The target is a bacterial cold-shock protein: MPTGTVKWFNPEKGYGAINPDDGSAEVFVHHTSISASGFRNLDEGQAVEYDVTDGPKGPQAENVTSA

The starting binder is an antibody Fv: VH: EVQLVESGGGLVQPGGSLRLSCATSGYTLNKGSMHWMRQAPGKGLEWVAGINLRGGSTSYADSVKGRFTISVDKSKNTLYLQMNSLRAEDTAVYYCARLNDDDDDYFGHGLDVWGQGTLVTVSS VL: DIQMTQSPSSLSASVGDRVTITCRASQDIDKVLNWYQQKPGKAPKLLIYYASTLQSGVPSRFSGSGSGTDYTLTISSLQPEDFATYYCQQQLKYPLTFGAGTKVEIK

Predicted starting complex, target first:
Amino acid sequence: MPTGTVKWFNPEKGYGAINPDDGSAEVFVHHTSISASGFRNLDEGQAVEYDVTDGPKGPQAENVTSA
Amino acid sequence: EVQLVESGGGLVQPGGSLRLSCATSGYTLNKGSMHWMRQAPGKGLEWVAGINLRGGSTSYADSVKGRFTISVDKSKNTLYLQMNSLRAEDTAVYYCARLNDDDDDYFGHGLDVWGQGTLVTVSS
Amino acid sequence: DIQMTQSPSSLSASVGDRVTITCRASQDIDKVLNWYQQKPGKAPKLLIYYASTLQSGVPSRFSGSGSGTDYTLTISSLQPEDFATYYCQQQLKYPLTFGAGTKVEIK
Repeated sequence: MPTGTVKWFNPEKGYGAINPDDGSAEVFVHHTSISASGFRNLDEGQAVEYDVTDGPKGPQAENVTSA
Repeated sequence: EVQLVESGGGLVQPGGSLRLSCATSGYTLNKGSMHWMRQAPGKGLEWVAGINLRGGSTSYADSVKGRFTISVDKSKNTLYLQMNSLRAEDTAVYYCARLNDDDDDYFGHGLDVWGQGTLVTVSS
Repeated sequence: DIQMTQSPSSLSASVGDRVTITCRASQDIDKVLNWYQQKPGKAPKLLIYYASTLQSGVPSRFSGSGSGTDYTLTISSLQPEDFATYYCQQQLKYPLTFGAGTKVEIK
């Protein structure tokens, strides 16, 4: 299960970036991919688990949850 | 000033292969993405494949995975679609288009430039 | 995958009419939605991106609105050159998906 930390998240625009723990390229996260079990918001430095898929702008997170 | 021109369509038997080309002019193939769409006669638009120009990553519609390959030759300013194991349901006009993201808008401007299309007919 | 449901599939209208076309996504796409016009024998033409931003060169009688899963294309006063098929398309994630289209015909 890929894990990483939130690099930044803009709550007004609803998206941000994740720094993967394995050192791979940062991953785009949109608020619609954050798990419905909580608020669709992320804090800088928050530890997360997620899936990675290809998106129109590059790697993109899915099923993002607190780790 | 930005132009896309498709070529390489034609009549082919089921199981055959074709390679489509999309010659580009008027911009640099270094960011954003390029896409192939298709439209069967009398039907709607279907996305077929895309390639991210910065990282080279590719994605495909389930209906073509394993059979079609999208690629770019930046030195020739040309996008390609290699189509193998063609089926009758692949019969369509194929369009190439650019997804422009040259500005500060993270999601870009949509598919803002399209070619005129090239017809692929798969028939016995 | 995100399915795009477009309605109506066709409509008949007169020049000068206000035309409204709707598009529903199977999940929240947060305005990452585009509209295209296609005339017979021609490639599609981008009209609106990001739900409501008008593409350069597109007449101001075209407008888009919506958020979440529900989106609308409006033509405020239909002109003879607007008789065409219109498609919505989401751009949030792959696969990129289009609505089935709305054919706008002369009444």

The site centres on strands bearing the target's aromatic Trp8, Tyr15, Phe28 and His30. Beside them lie a short helix beginning at His31, a loop containing Pro56 and Lys57, and the acidic Glu62. Residues are numbered sequentially along each chain, and antibody residues are labelled heavy or light. All structures and changes in binding are computed from predicted interfaces, not measured.

## Variant 1: light 30

Light p.Asp30Thr, in CDR-L1, gives higher predicted affinity than the starting design. The starting antibody cannot be placed reliably on the target, whereas light Thr30 rests against target His30 and hydrogen-bonds to it. A small, neutral hydroxyl side chain probably suits this spot better than a carboxylate, which is costly to remove from water. This variant becomes the parent, the design on which further mutations are made.

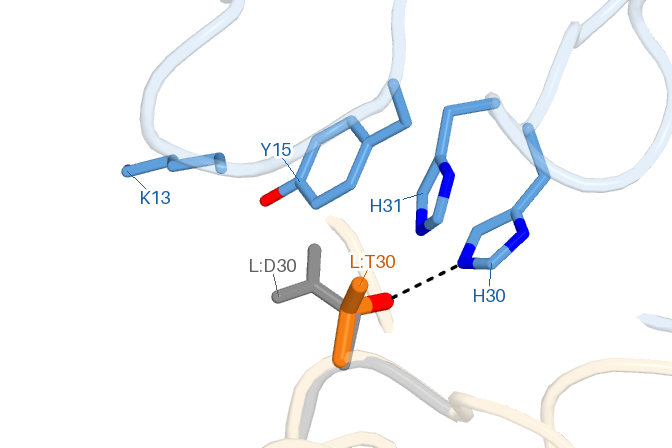
Light p.Asp30Thr near target Tyr15, His30 and His31, with the old binder overlaid on the new pose, the old side chain gray, the new one orange and target residues blue. The close-ups each come from a single predicted structure, whose polar contacts are dashed; the discussion ignores those that don't recur across predictions.

## Variant 2: heavy 55

With heavy p.Gly55Leu, in CDR-H2, the modelled interface improves. The glycine has no consistent partner, while the leucine grazes target Gly58 and Pro59. Elsewhere, heavy Asn52 loses its hydrogen bond to the backbone of target Gly55. Added nonpolar surface may outweigh that loss, though such faint contact is an incomplete explanation. The mutation is carried forward.

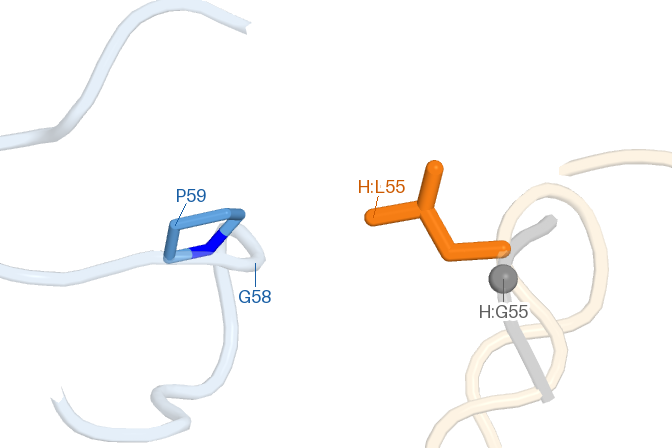
Heavy p.Gly55Leu beside target Gly58 and Pro59.

## Variant 3: light 28, 29 and 94

Combining light p.Asp28Pro, p.Ile29Leu and p.Tyr94His makes the modelled interaction much weaker. In the parent, light Asp28 hydrogen-bonds to target His31, light Ile29 brushes target His30, and light Tyr94 lies along target Asp54, Gly55 and Pro56. The variant has no dependable binding geometry. Proline cannot reproduce the aspartate's hydrogen bond and histidine offers a smaller ring, but any of the three mutations could be responsible. The parent is retained.

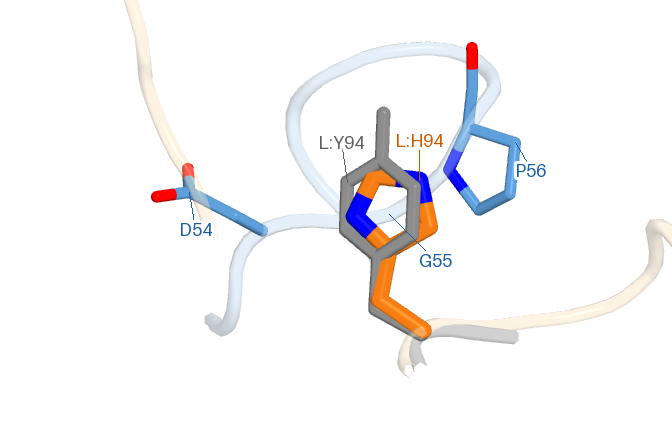
Light p.Tyr94His, overlaid on the parent's pose, with target Asp54, Gly55 and Pro56.

## Variant 4: heavy 59 and 107, light 94

Heavy p.Ser59Asp and p.Phe107Tyr, with light p.Tyr94Val, give far lower predicted affinity. No convincing complex emerges, so the clues come from the parent, which is kept. Heavy Ser59 just reaches target Asp54, which might repel a new aspartate. Heavy Phe107 nestles against target Tyr15, Phe28 and Lys57, where an added hydroxyl may fit poorly. Valine also removes the ring at light 94. These effects cannot be separated.

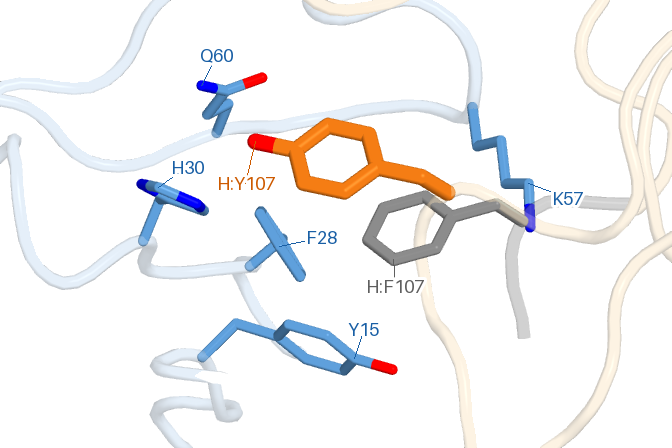
Heavy p.Phe107Tyr among target Tyr15, Phe28, His30 and Lys57.

## Variant 5: heavy 55 and 107, light 28

When heavy p.Leu55Lys and p.Phe107His accompany light p.Asp28Glu, the modelled interface deteriorates sharply. The antibody's placement becomes uncertain. A polar histidine may substitute poorly for heavy Phe107 against the target's aromatic rings. Alternatively, the longer glutamate may disturb the hydrogen bond to target His31, or lysine may be ill suited beside target Pro59. None is adopted.

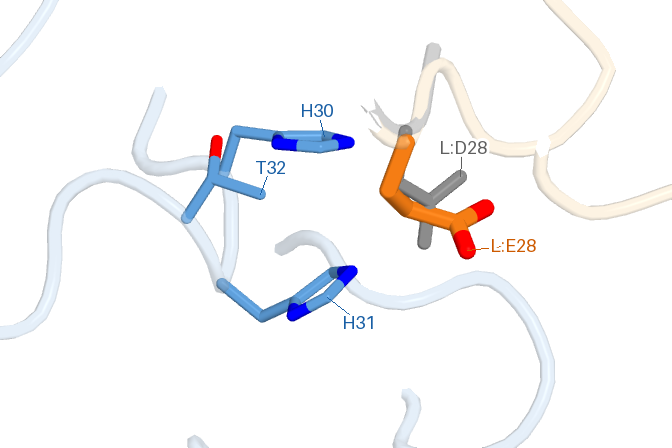
Light p.Asp28Glu next to target His30, His31 and Thr32.

## Variant 6: heavy 106

Heavy p.Tyr106Asn, in CDR-H3, lowers predicted affinity. The tyrosine spreads across target Trp8, Tyr15, Phe28 and Lys57. Asparagine keeps the backbone hydrogen bond to target Lys57 and adds hydrogen bonds to target Lys13 and Tyr15, but gives up the packing. Covering this aromatic patch appears to be worth more than polar bonds that water could also supply. The tyrosine stays.

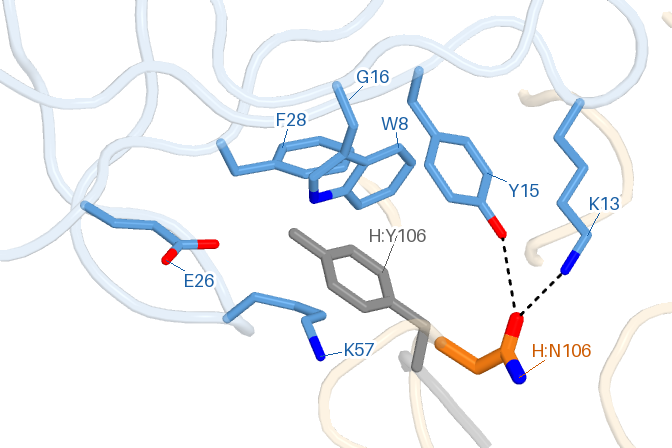
Heavy p.Tyr106Asn with target Trp8, Lys13, Tyr15, Phe28 and Lys57.

## Variant 7: heavy 33 and 105, light 91

Heavy p.Ser33Thr and p.Asp105Gln join light p.Gln91Trp, and the modelled interaction gets stronger. Heavy Thr33 gains a glancing contact with target Pro56, while heavy 105 has no regular partner before or after. Light Trp91 skims target Pro56 and Lys57, where the glutamine reaches only the proline.

Firmer contacts appear at unchanged residues: light Thr30 now presses against target Tyr15, and light Leu96 against target Pro56. The loops may be settling more snugly, although no single mutation can be credited. All three enter the parent.

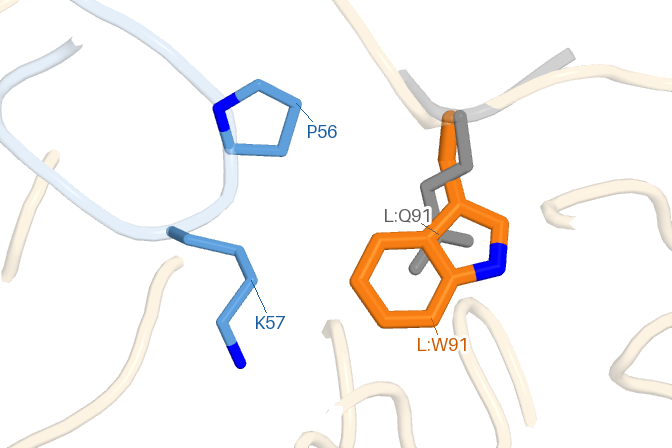
Light p.Gln91Trp beside target Pro56 and Lys57.

## Variant 8: light 30

Light p.Thr30Lys alone leaves predicted affinity much lower. The threonine fits against target Tyr15 and His30 and hydrogen-bonds to the latter; with lysine, no reliable arrangement is found. A long, charged side chain is probably hard to accommodate here, particularly with target Lys13 nearby. The parent keeps threonine.

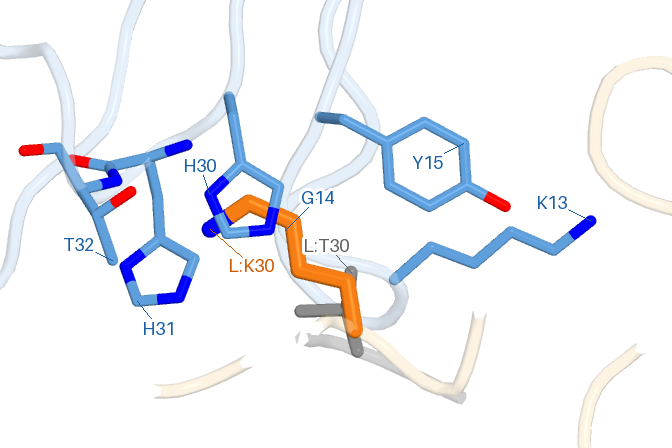
Light p.Thr30Lys, overlaid on the parent's pose, near target Lys13, Tyr15 and His30.

## Variant 9: light 30, 92 and 94

With light p.Thr30Asp, p.Leu92Phe and p.Tyr94Phe, the modelled interface deteriorates severely. The new contacts cannot be read with confidence. Aspartate reverses the earlier gain at light 30, making it a plausible contributor. Phenylalanine may also crowd the place where light Leu92 meets target Phe28 and His30, and light 94 loses its hydroxyl. The parent is unchanged.

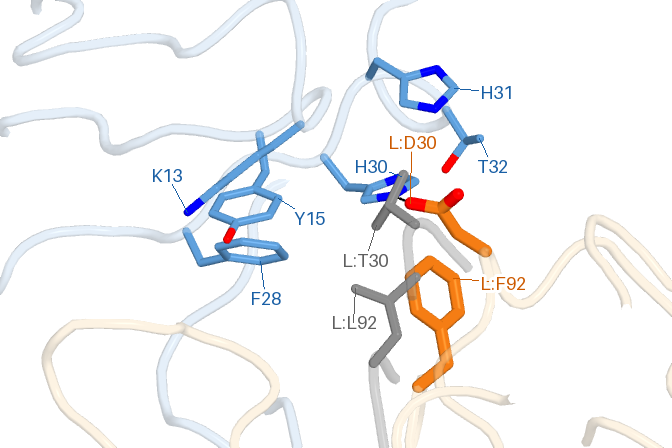
Light p.Thr30Asp and p.Leu92Phe with target Tyr15, Phe28, His30 and His31.

## Variant 10: heavy 106, light 92 and 94

Heavy p.Tyr106Pro, together with light p.Leu92Ile and p.Tyr94Ala, makes the modelled interaction far weaker. The complex is no longer well defined. Two rings disappear, one from the target's aromatic patch and one from its Asp54 to Pro56 stretch, while isoleucine changes the shape presented to target Phe28 and His30. Lost packing is a likely cause, and proline may also distort CDR-H3. The variant is set aside.

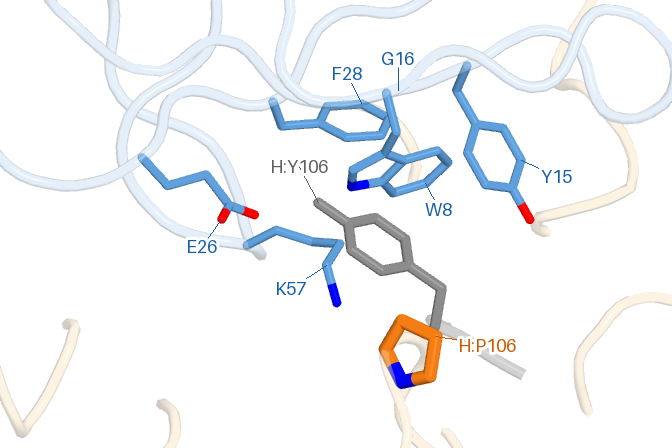
Heavy p.Tyr106Pro, overlaid on the parent's pose, with target Trp8, Tyr15, Phe28 and Lys57.

## Variant 11: light 92

After light p.Leu92Met, in CDR-L3, predicted affinity is far lower. Leucine sits against both target Phe28 and His30, but methionine retains only His30. Both side chains are hydrophobic and similar in size, so the result suggests that leucine's branched shape matters for reaching both rings. Leucine remains in the parent.

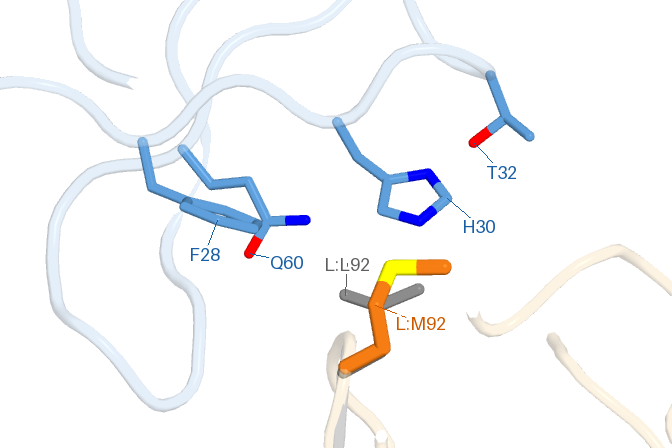
Light p.Leu92Met near target Phe28, His30, Thr32 and Gln60.

## Variant 12: heavy 55 and 105, light 30

Under heavy p.Leu55Arg and p.Gln105Asp plus light p.Thr30Asp, the modelled interaction gets much weaker. Heavy Arg55 leans on target Pro59, as the parent's leucine now does, and heavy Asp105 brushes target Tyr15. Light Asp30 loses the threonine's contact with target Tyr15 but touches and hydrogen-bonds to both His30 and His31.

The neighbours shift too. Light Asp28 gives up its hydrogen bond and packing with target His31 for contact with Thr32, and light Tyr50 loses its hydrogen bond to target Tyr15. Heavy Phe107 gains contact with target His30, and light Trp91 closes on target Pro56. The gains apparently fail to repay the disrupted bonds and added charges, though no mutation is isolated. The parent stands.

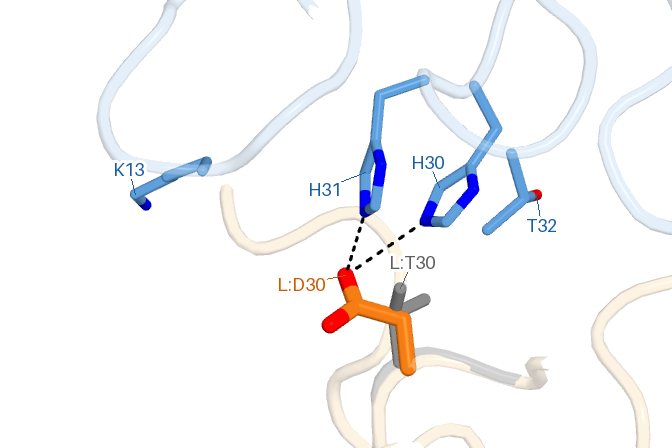
Light p.Thr30Asp near target Lys13, His30, His31 and Thr32, with the old binder overlaid on the new pose.

## Variant 13: heavy 54

Heavy p.Arg54Lys leaves predicted affinity about the same. Arginine only grazes target Ala25, and lysine makes no lasting contact. Exchanging positive side chains at the rim probably puts little at stake. The mutation is not kept.

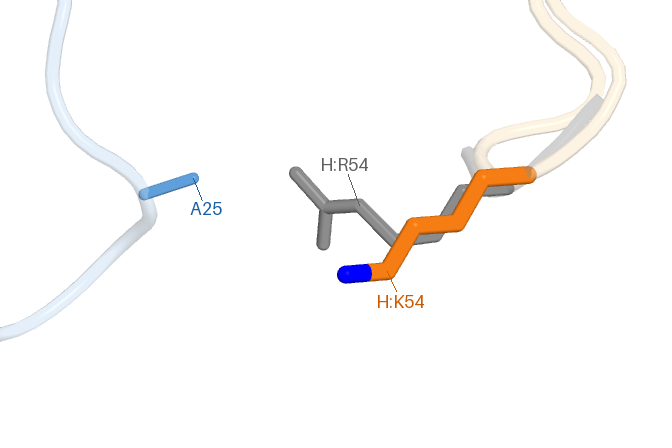
Heavy p.Arg54Lys beside target Ala25.

## Variant 14: light 93

With light p.Lys93Arg, the modelled interaction is essentially unchanged in strength. Both side chains form a salt bridge with target Glu62, and arginine adds hydrogen bonds to target Thr32 and Ser33. The shared charge may be what counts, with the extra bonds merely replacing bonds to water. The parent retains lysine.

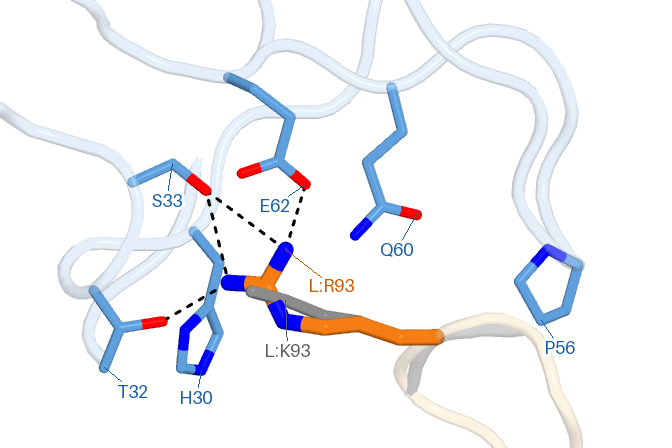
Light p.Lys93Arg with target Thr32, Ser33 and Glu62.

## Variant 15: heavy 101, light 30 and 92

Heavy p.Asp101Lys is combined with light p.Thr30Val and p.Leu92Thr, and the modelled interface deteriorates greatly. No trustworthy placement remains. In the parent, heavy Asp101 forms a salt bridge with target Lys57, which a lysine would be expected to repel. Light Val30 lacks a hydroxyl to offer target His30, and light Thr92 is shorter and more polar than the leucine facing target Phe28. Each could contribute, and none is carried forward.

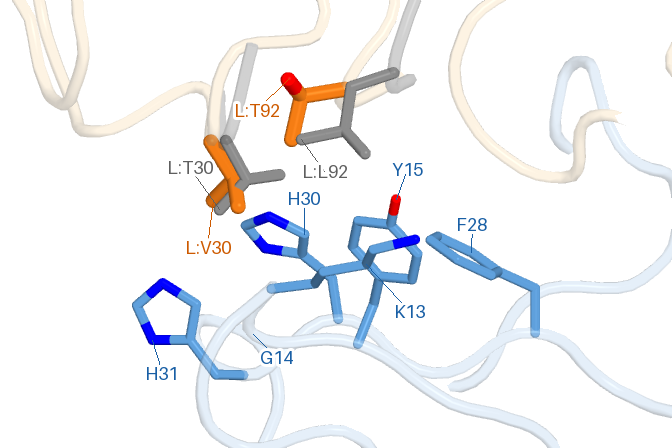
Light p.Thr30Val and p.Leu92Thr, overlaid on the parent's pose, with target Tyr15, Phe28 and His30.

## The resulting design

Variant 7 is the best overall, with far higher predicted affinity than the start and a confidently modelled interface. It carries heavy p.Ser33Thr, p.Gly55Leu and p.Asp105Gln, and light p.Asp30Thr and p.Gln91Trp.

Its sequence is: VH: EVQLVESGGGLVQPGGSLRLSCATSGYTLNKGTMHWMRQAPGKGLEWVAGINLRLGSTSYADSVKGRFTISVDKSKNTLYLQMNSLRAEDTAVYYCARLNDDDDQYFGHGLDVWGQGTLVTVSS VL: DIQMTQSPSSLSASVGDRVTITCRASQDITKVLNWYQQKPGKAPKLLIYYASTLQSGVPSRFSGSGSGTDYTLTISSLQPEDFATYYCQQWLKYPLTFGAGTKVEIK

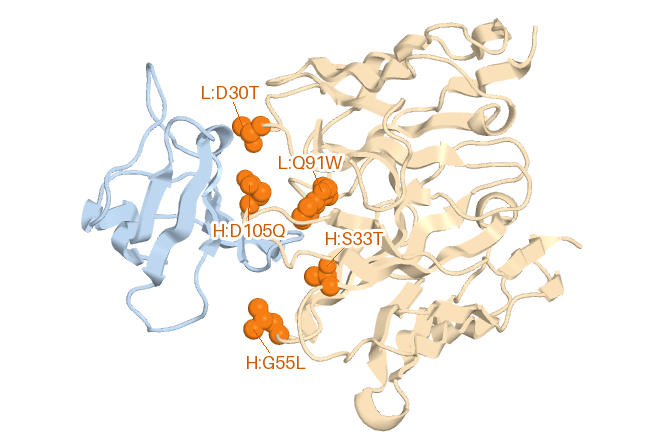
The whole final complex, with the target pale blue, the binder pale orange and side chains that differ from the start as orange spheres.

The predictions favor aromatic side chains over the target's aromatic patch. Heavy Tyr106 and Phe107 cover target Tyr15, Phe28 and Lys57, and the tyrosine also reaches Trp8. Alongside them, the favored residues are leucine at light 92, spanning target Phe28 and His30, and a small, neutral threonine at light 30, bonded to His30. Single mutations support these preferences at heavy 106, light 30 and light 92, as well as leucine over glycine at heavy 55, beside target Pro59.

Other preferences rest mainly on contacts and combined mutations. Light Tyr94 and Leu96 provide packing around target Pro56. Light Asp28 and Tyr50 hydrogen-bond to target His31 and Tyr15, respectively. An acidic heavy 101 pairs with target Lys57, and either lysine or arginine at light 93 pairs with target Glu62.

The predictions argue against charge at light 30, against trading ring packing for hydrogen bonds at heavy 106, and against assuming that any similar hydrophobic residue can replace light Leu92. They also discourage changing several established contacts at once.